# A minibinder against a cyanobacterial PilT domain protein

The starting design was an 85-residue helical minibinder, modelled with its first helix lying along a PilT protein domain protein from Cyanophyceae. None of these binders was made or assayed, so all structures and outcomes are computed.

Target: MYLLDTNHCSCLIFGEPTIINKIQEIGAENVAISSITEGELLYMAENSRYIADNLAIIEDFLNDISIYYVDSGTSHIYAKLKAKIMDCFAPKERNKRRKTRVHQLGINENDLWIASTAIQNNLIVVSADKDFQRIKQAWDFPLETWFDLLEN

Starting binder: MYKLLLNALYYYYVQLRQIIVDSPDDPEIREVAKELLEEVRDLLEEAKKSGPSEEIEEKIKEIIAKVFEKLKELGMISFFSFDIR

Predicted starting complex, target first:
């Protein structure tokens, strides 16, 4: 089971041929998103010029894909993962560590929740975002990119 | 896979209509969008009549790829996002 980031998911929604072919090879039943990506896709439509039309597109897509939701198990993994990230990348001095936020370490909070969803459910994250490479150093999870398959 | 392909075809139906409305002063873009829209609309109608099949799926893939490449050439697809307000 593959967990797509928002960029790969957008390519799929917009019918990018390389991503379509990849999904056909692996089977659409083996592709999922997190509820974090669901929220980002809905925001993309809500922030658009043609809100109603674009919501209809996004909602039709969401009805046809598997979605993994955040629960208490996700939260337990997130807390552990975030502590591991601080061990790897935050300052060692206690007062500096206490004031450090993950975005100051170059890590997006949404990416932590996506990674936590993947760890909880034994999913393969699909992303070219460097944030996931940094997160993977703190807690090893399967990570791929399909952008290497996109040829310009 | 059929439903995802149909969703992408519907996406282009919507986008091509919007491009035609939003390009009153660019006859090249408007003319290409009209030609592509006719192909997309005709295939949507064919898919409704026949239902899912390998033949329809391959036709949808071919049209999606054609529309994607044409819009990319015209600079109408960037970062796979909707137009923002």
């Amino acid at each position: 089971m593959y967990l797509l980031d928002t960029n790969h998911c957008s390519c799929l929604i917009f019918g990018e041929p390389t991503i379509i072919n990849k999904i056909q090879e692996i089977g659409a039943e083996n592709v999922a998103i997190s509820s974090i990506t669901e929220g980002e896709l809905l925001y993309m439509a809500e922030n658009s010029r043609y809100i109603a039309d674009n919501l209809a597109i996004i909602e039709d897509f969401l009805n046809d894909i598997s979605i993994y939701y955040v629960d208490s198990g996700t939260s337990h993994i997130y807390a552990k993962l975030k502590a591991k990230i601080m061990d790897c990348f935050a300052p060692k001095e206690r007062n500096k560590r206490r004031k450090t936020r993950v975005h100051q370490l170059g890590i997006n909070e949404n990416d932590l929740w996506i990674a936590s969803t993947a760890i909880q459910n034994n999913l393969i994250v699909v992303s070219a975002d460097k944030d996931f490479q940094r997160i993977k150093q703190a807690w090893d999870f399967p990570l791929e990119t399909w952008f290497d398959l996109l040829e310009n | 896979m059929y439903k995802l392909l149909l969703n992408a075809l519907y996406y282009y139906y919507v986008q091509l209509r919007q491009i035609i409305v939003d390009s009153p002063d660019d006859p090249e873009i408007r003319e290409v969008a009209k030609e592509l829209l006719e192909e997309v609309r005709d295939l949507l109608e064919e898919a409704k009549k026949s239902g899912p099949s390998e033949e329809i799926e391959e036709k949808i893939k071919e049209i999606i790829a054609k529309v994607f490449e044409k819009l990319k050439e015209l600079g109408m697809i960037s970062f796979f996002s909707f137009d923002i307000r």

Helix 1 ran from target F61 and D64, past F14 and I57, to R49 and Y50. Helix 3 rested on the target between G15 and Q24, and the C-terminal tail placed binder F80 and F82 near target F14.

## Helix 1 and its surroundings

The predicted effect of L4F+R41Q on binding was favorable. Binder L4 had packed only on target F61, whereas F4 also reached L12, A28, V31, D64 and I65. Position 41 made no steady contact either way. The ring filling a mostly hydrophobic pocket is the likely explanation, though the substitutions were not separated. This mutant became the incumbent.

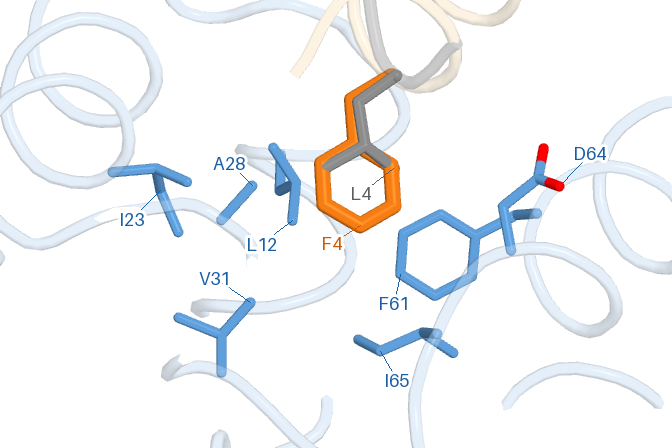
L4F beside target L12, A28, V31, F61 and I65, with the old side chain gray, the new one orange and target residues blue. Dashes in these pictures mark polar contacts in a single prediction; the text goes by what most predictions agree on, which may be fewer bonds.

Per the model, F4Q+V14P probably lowered affinity by a wide margin. The complex could not be placed with confidence. Glutamine would bring a polar amide into the pocket, and proline could disrupt helix 1 where binder V14 had met target D53 and I57. Either could have been responsible.

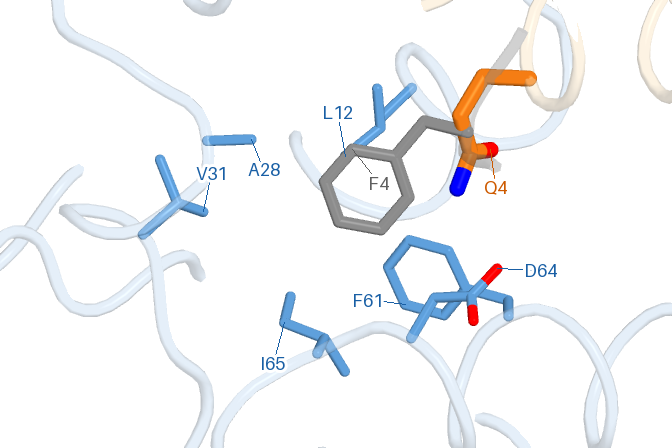
F4Q with target L12, A28, V31, F61, D64 and I65.

Given Y11Q+V14F, the mutant was expected to roughly equal the incumbent. Binder Q11 still packed on target F14 and I57, and the new ring at position 14 kept valine's partners, target D53 and I57. Both sites seemed tolerant, but the incumbent stayed.

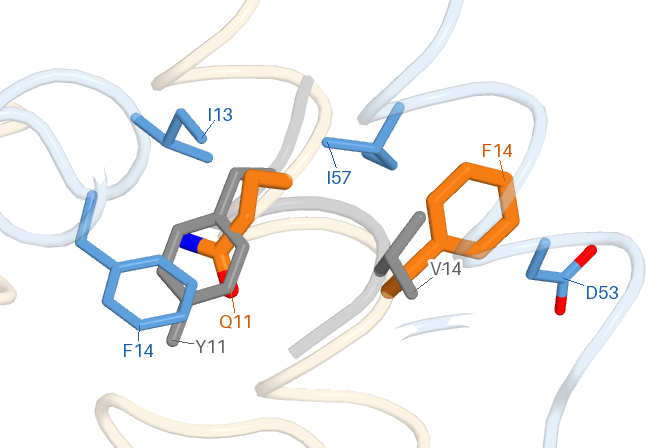
Y11Q and V14F with target I13, F14, D53 and I57.

In simulations, Y12L+F80W was predicted to bind less favorably than the incumbent. Binder L12 still touched target F14 but lacked the hydroxyl that had hydrogen-bonded to its backbone. At position 80, tryptophan traded target N7, C11 and F147 for F14, and the binder shifted. The missing bond and the bulkier ring were both plausible causes.

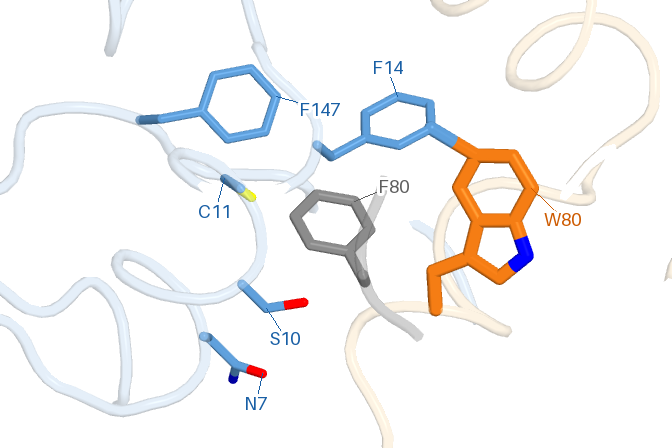
F80W with target N7, S10, C11, F14 and F147.

With F4G, the predicted hold on the target was much looser. No reliable binding arrangement emerged. Glycine has nothing to put against target L12, V31, F61 and I65, and it also destabilizes helices. As a single substitution, this marked binder position 4 as a likely anchor.

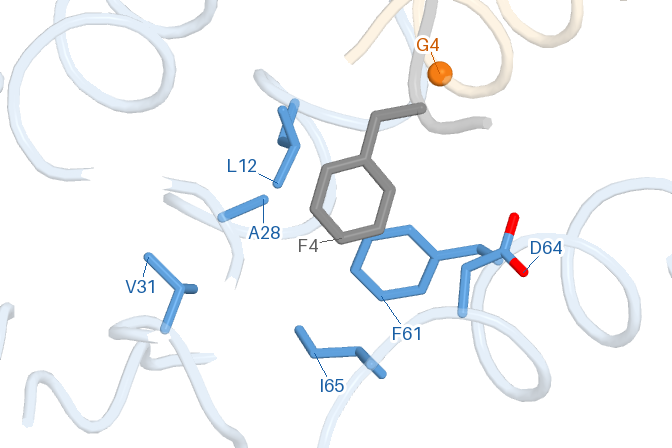
F4G with target L12, A28, V31, F61, D64 and I65.

The computed effect of F4Y+S78G on binding was about neutral. Binder Y4 kept the phenylalanine's contacts and added a hydrogen bond to the target D64 backbone, while position 78 lost only a glancing touch on target F14. The pocket apparently accepted either ring. F4 was retained.

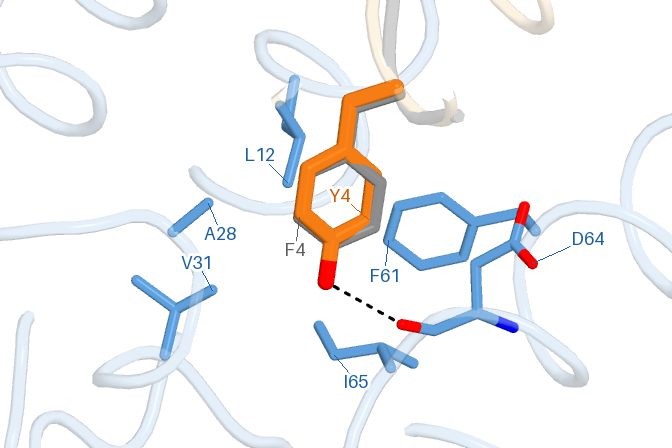
F4Y with target L12, A28, V31, F61, D64 and I65.

## Helix 3 and the tail

According to the model, A65R probably left affinity about unchanged. Binder A65 had only grazed target P17, and arginine found no steady partner, as one might expect at the rim of an interface.

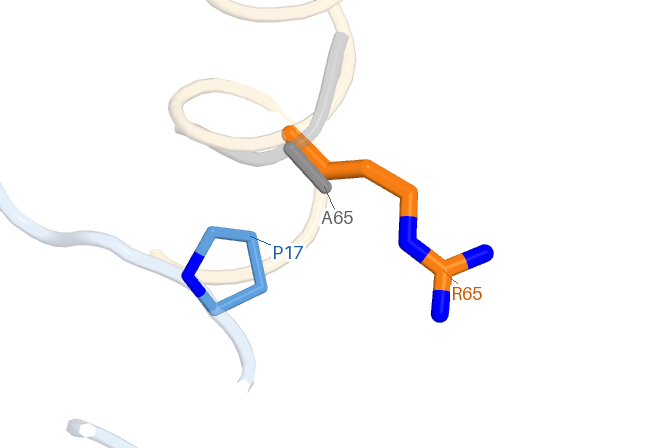
A65R near target P17.

The F80L mutant was expected to match the incumbent. Binder F80 had packed on target N7, C11 and F147, and leucine settled on target F14 instead. The tail seemed able to find another hydrophobic resting place.

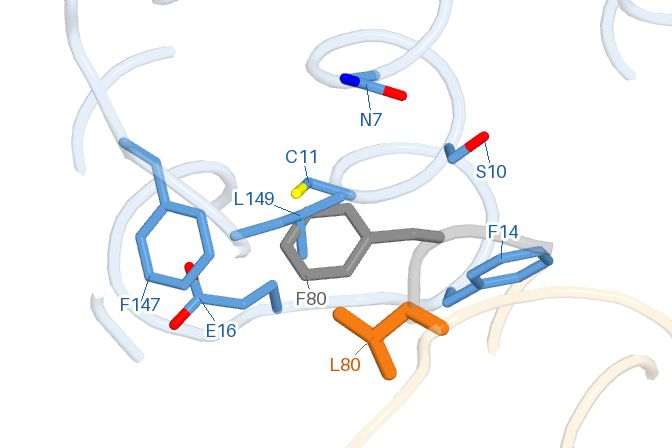
F80L with target N7, C11, F14 and F147.

In the simulated complex, I84L was predicted to bind about as favorably as the incumbent. Binder I84 had brushed target N47, S48 and R49, while leucine made no lasting contact. Neighboring R85 also lost its backbone hydrogen bond to target N47, suggesting that the tail's tip contributed little. None of these three substitutions was kept.

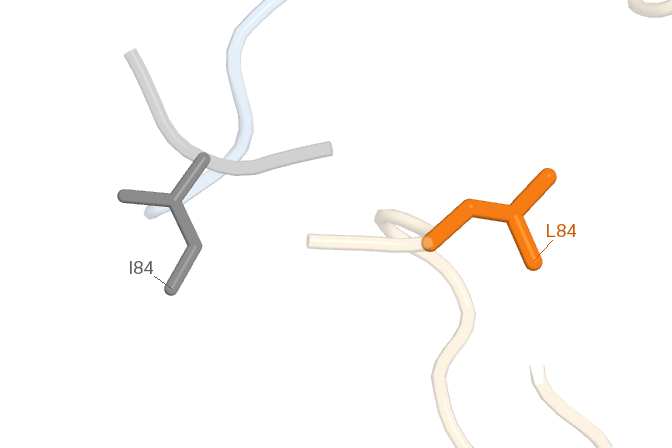
I84L, with the old binder laid onto the new pose and no target residue close enough to draw.

## The middle of helix 1

With N7H, the modelled hold on the target became tighter. In the incumbent, binder N7 had packed only on target D60. Histidine contacted D60, F61 and D64 and hydrogen-bonded to D64. A polar ring plausibly suits this spot, where an aromatic residue sits among carboxylates. N7H joined the incumbent.

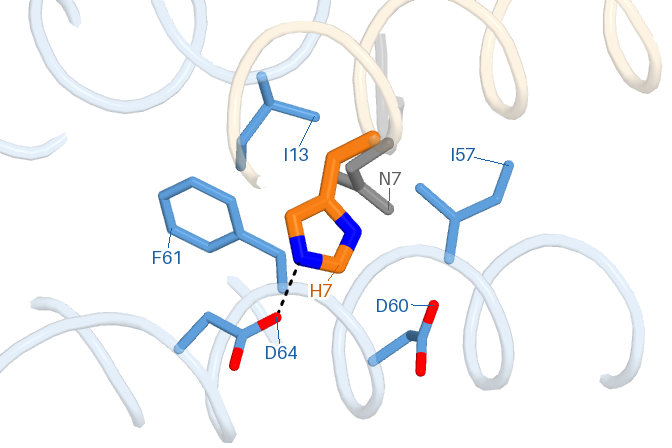
N7H with target D60, F61 and D64.

The predicted effect of A8L+F80L was strongly detrimental. Binder A8 had lightly touched target I13, F14 and G15. Leucine pressed on I13, G15 and I20, while binder F4, L5 and H7 each lost packing. Binder L80 gave up target N7 and made only faint contacts. Since F80L alone had been neutral on the previous incumbent, the likelier problem was bulk at position 8 wedging the helix away.

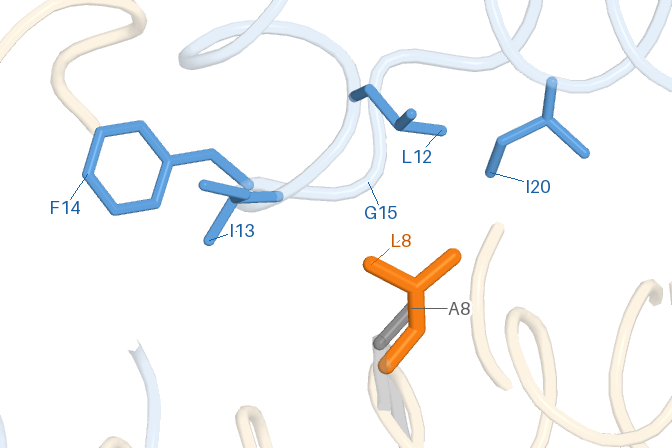
A8L with target L12, I13, F14, G15 and I20.

Per the model, Y10N+Q15E probably boosted affinity. Binder Y10 had packed on target I57, yet neither new side chain made steady contact. The pose shifted: binder F79 gained target S10 and M44, and binder K61 hydrogen-bonded to target N21, while binder F82 lost some packing. Reseating may have helped, but the substituted residues' contacts do not explain the gain. Both were carried forward.

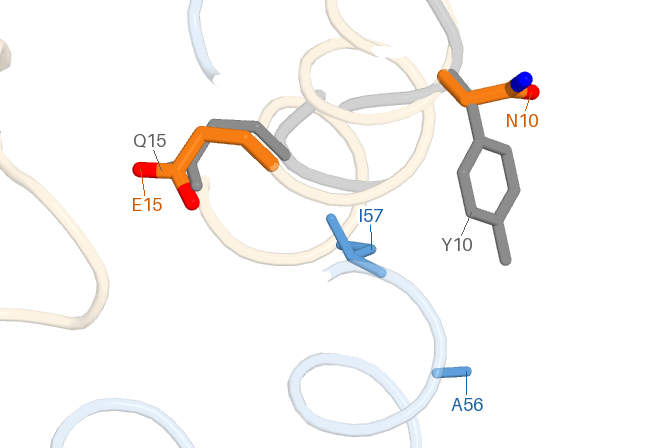
Y10N and Q15E with target A56 and I57.

## Around target F14

Given Y11F+F68E, the mutant was expected to fall short of the incumbent. Binder F11 kept tyrosine's packing on target F14 and I57. Binder F68 had covered target F14, E16 and P17, but glutamate only skimmed F14, and the pose moved. Replacing a ring with an acid near target E16 looked the likelier cause, though it was not tried alone.

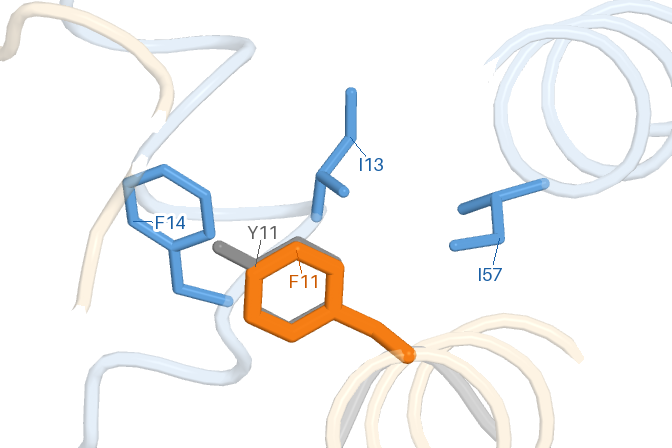
Y11F with target I13, F14 and I57.

In simulations, A8F+F79L was predicted to bind far less favorably than the incumbent. Binder A8 had sat against target F14. The ring pushed in among L12, I13, G15 and I20, and binder F4 lost much of its pocket. Binder F79 had lain across target S10, I13, F14, L41, M44 and I58, whereas leucine made only slight contact. This echoed the suspected crowding at position 8, although the tail change may have contributed.

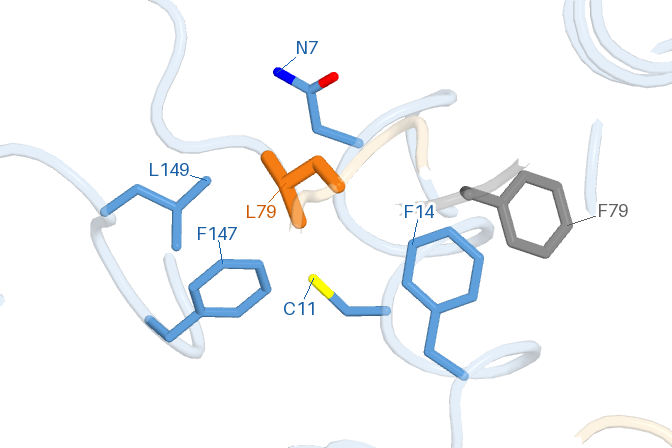
F79L with target N7, C11, F14, F147 and L149, the old binder laid onto the new pose.

With Y12F, the computed hold on the target was looser. Removing just the hydroxyl eliminated the hydrogen bond to the target F14 backbone, and the ring was left scarcely touching that residue. The pose shifted and binder F79 lost packing. Together with the earlier Y12L mutant, this suggested that the hydroxyl helps position the binder.

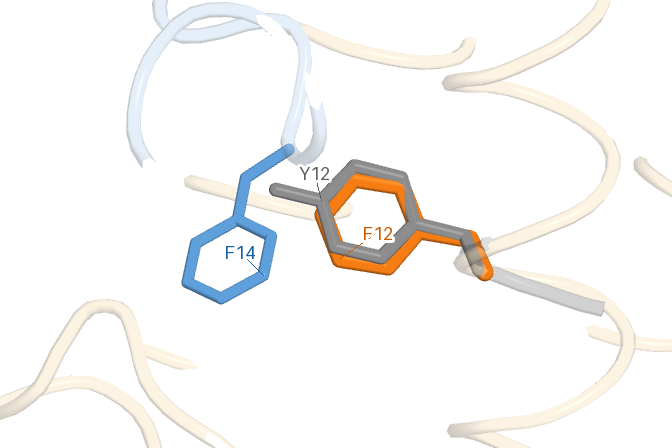
Y12F beside target F14.

The modelled effect of Y11F+F79Y on binding was roughly neutral. Binder F11 stayed on target F14 and exchanged I57 for I13. Binder Y79 left the patch that F79 had covered, but in the shifted pose binder S81 hydrogen-bonded to target N54 and binder F82 reached target I58. The tail may have compensated by rearranging. The incumbent was unchanged.

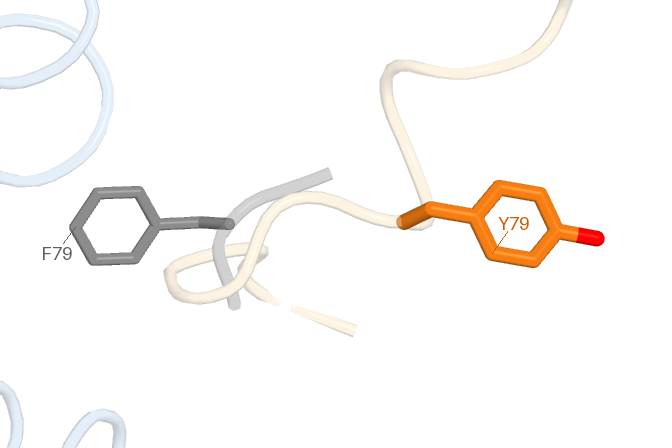
F79Y, with the old binder laid onto the new pose and no target residue near enough to show.

## The N-terminus and target D60 and D64

The model indicated that M1Y+H7D probably lowered affinity. Binder M1 had packed on target I23 and Q24, and tyrosine met I20 and Q24, hydrogen-bonding to the latter. Aspartate replaced histidine's packing and hydrogen bond with a negative charge close to target D60 and D64, and binder K3 lost its salt bridge to D64. Repulsion is the natural inference, though H7D was not isolated.

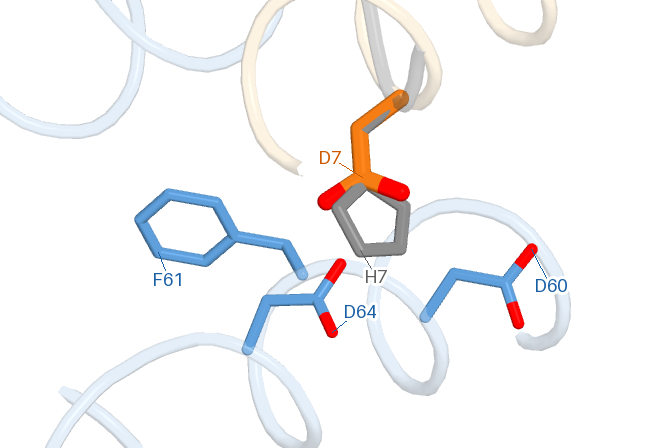
H7D with target D60, F61 and D64.

## What this target wants

The best design carried L4F+N7H+Y10N+Q15E+R41Q and was predicted to bind far better than the start, with a confidently modelled interface.

Final binder: MYKFLLHALNYYYVELRQIIVDSPDDPEIREVAKELLEEVQDLLEEAKKSGPSEEIEEKIKEIIAKVFEKLKELGMISFFSFDIR

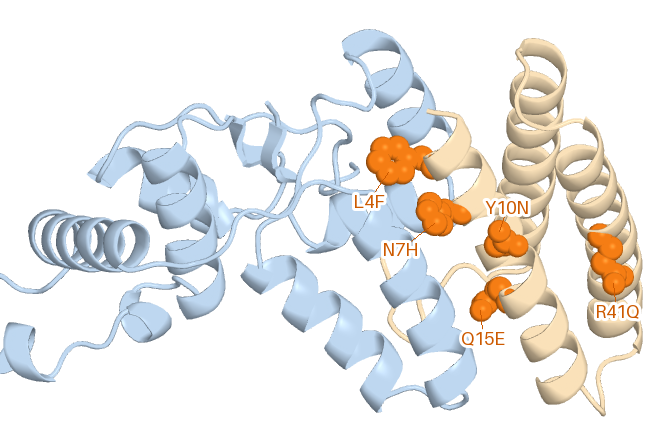
The final complex, with the target pale blue, the binder pale orange and side chains that differ from the start as orange spheres.

The predictions favor an aromatic anchor, phenylalanine or tyrosine, at binder position 4, in the pocket of target L12, A28, V31, F61 and I65. They favor histidine at binder position 7, between target D60 and D64, and tyrosine at 12, bonding to the target F14 backbone. Less directly, they support a small residue at binder position 8 and a hydrophobic ring at 68. N10 and E15 were favored as a pair, for unclear reasons.

Binder positions 11, 14 and 65 tolerated some change, as did the tail, whose contacts often rearranged. The predictions argue against emptying the position 4 pocket or removing the Y12 hydroxyl. On the evidence of paired substitutions, they also disfavor bulk at position 8, proline within helix 1, and acids facing target D60, D64 or E16.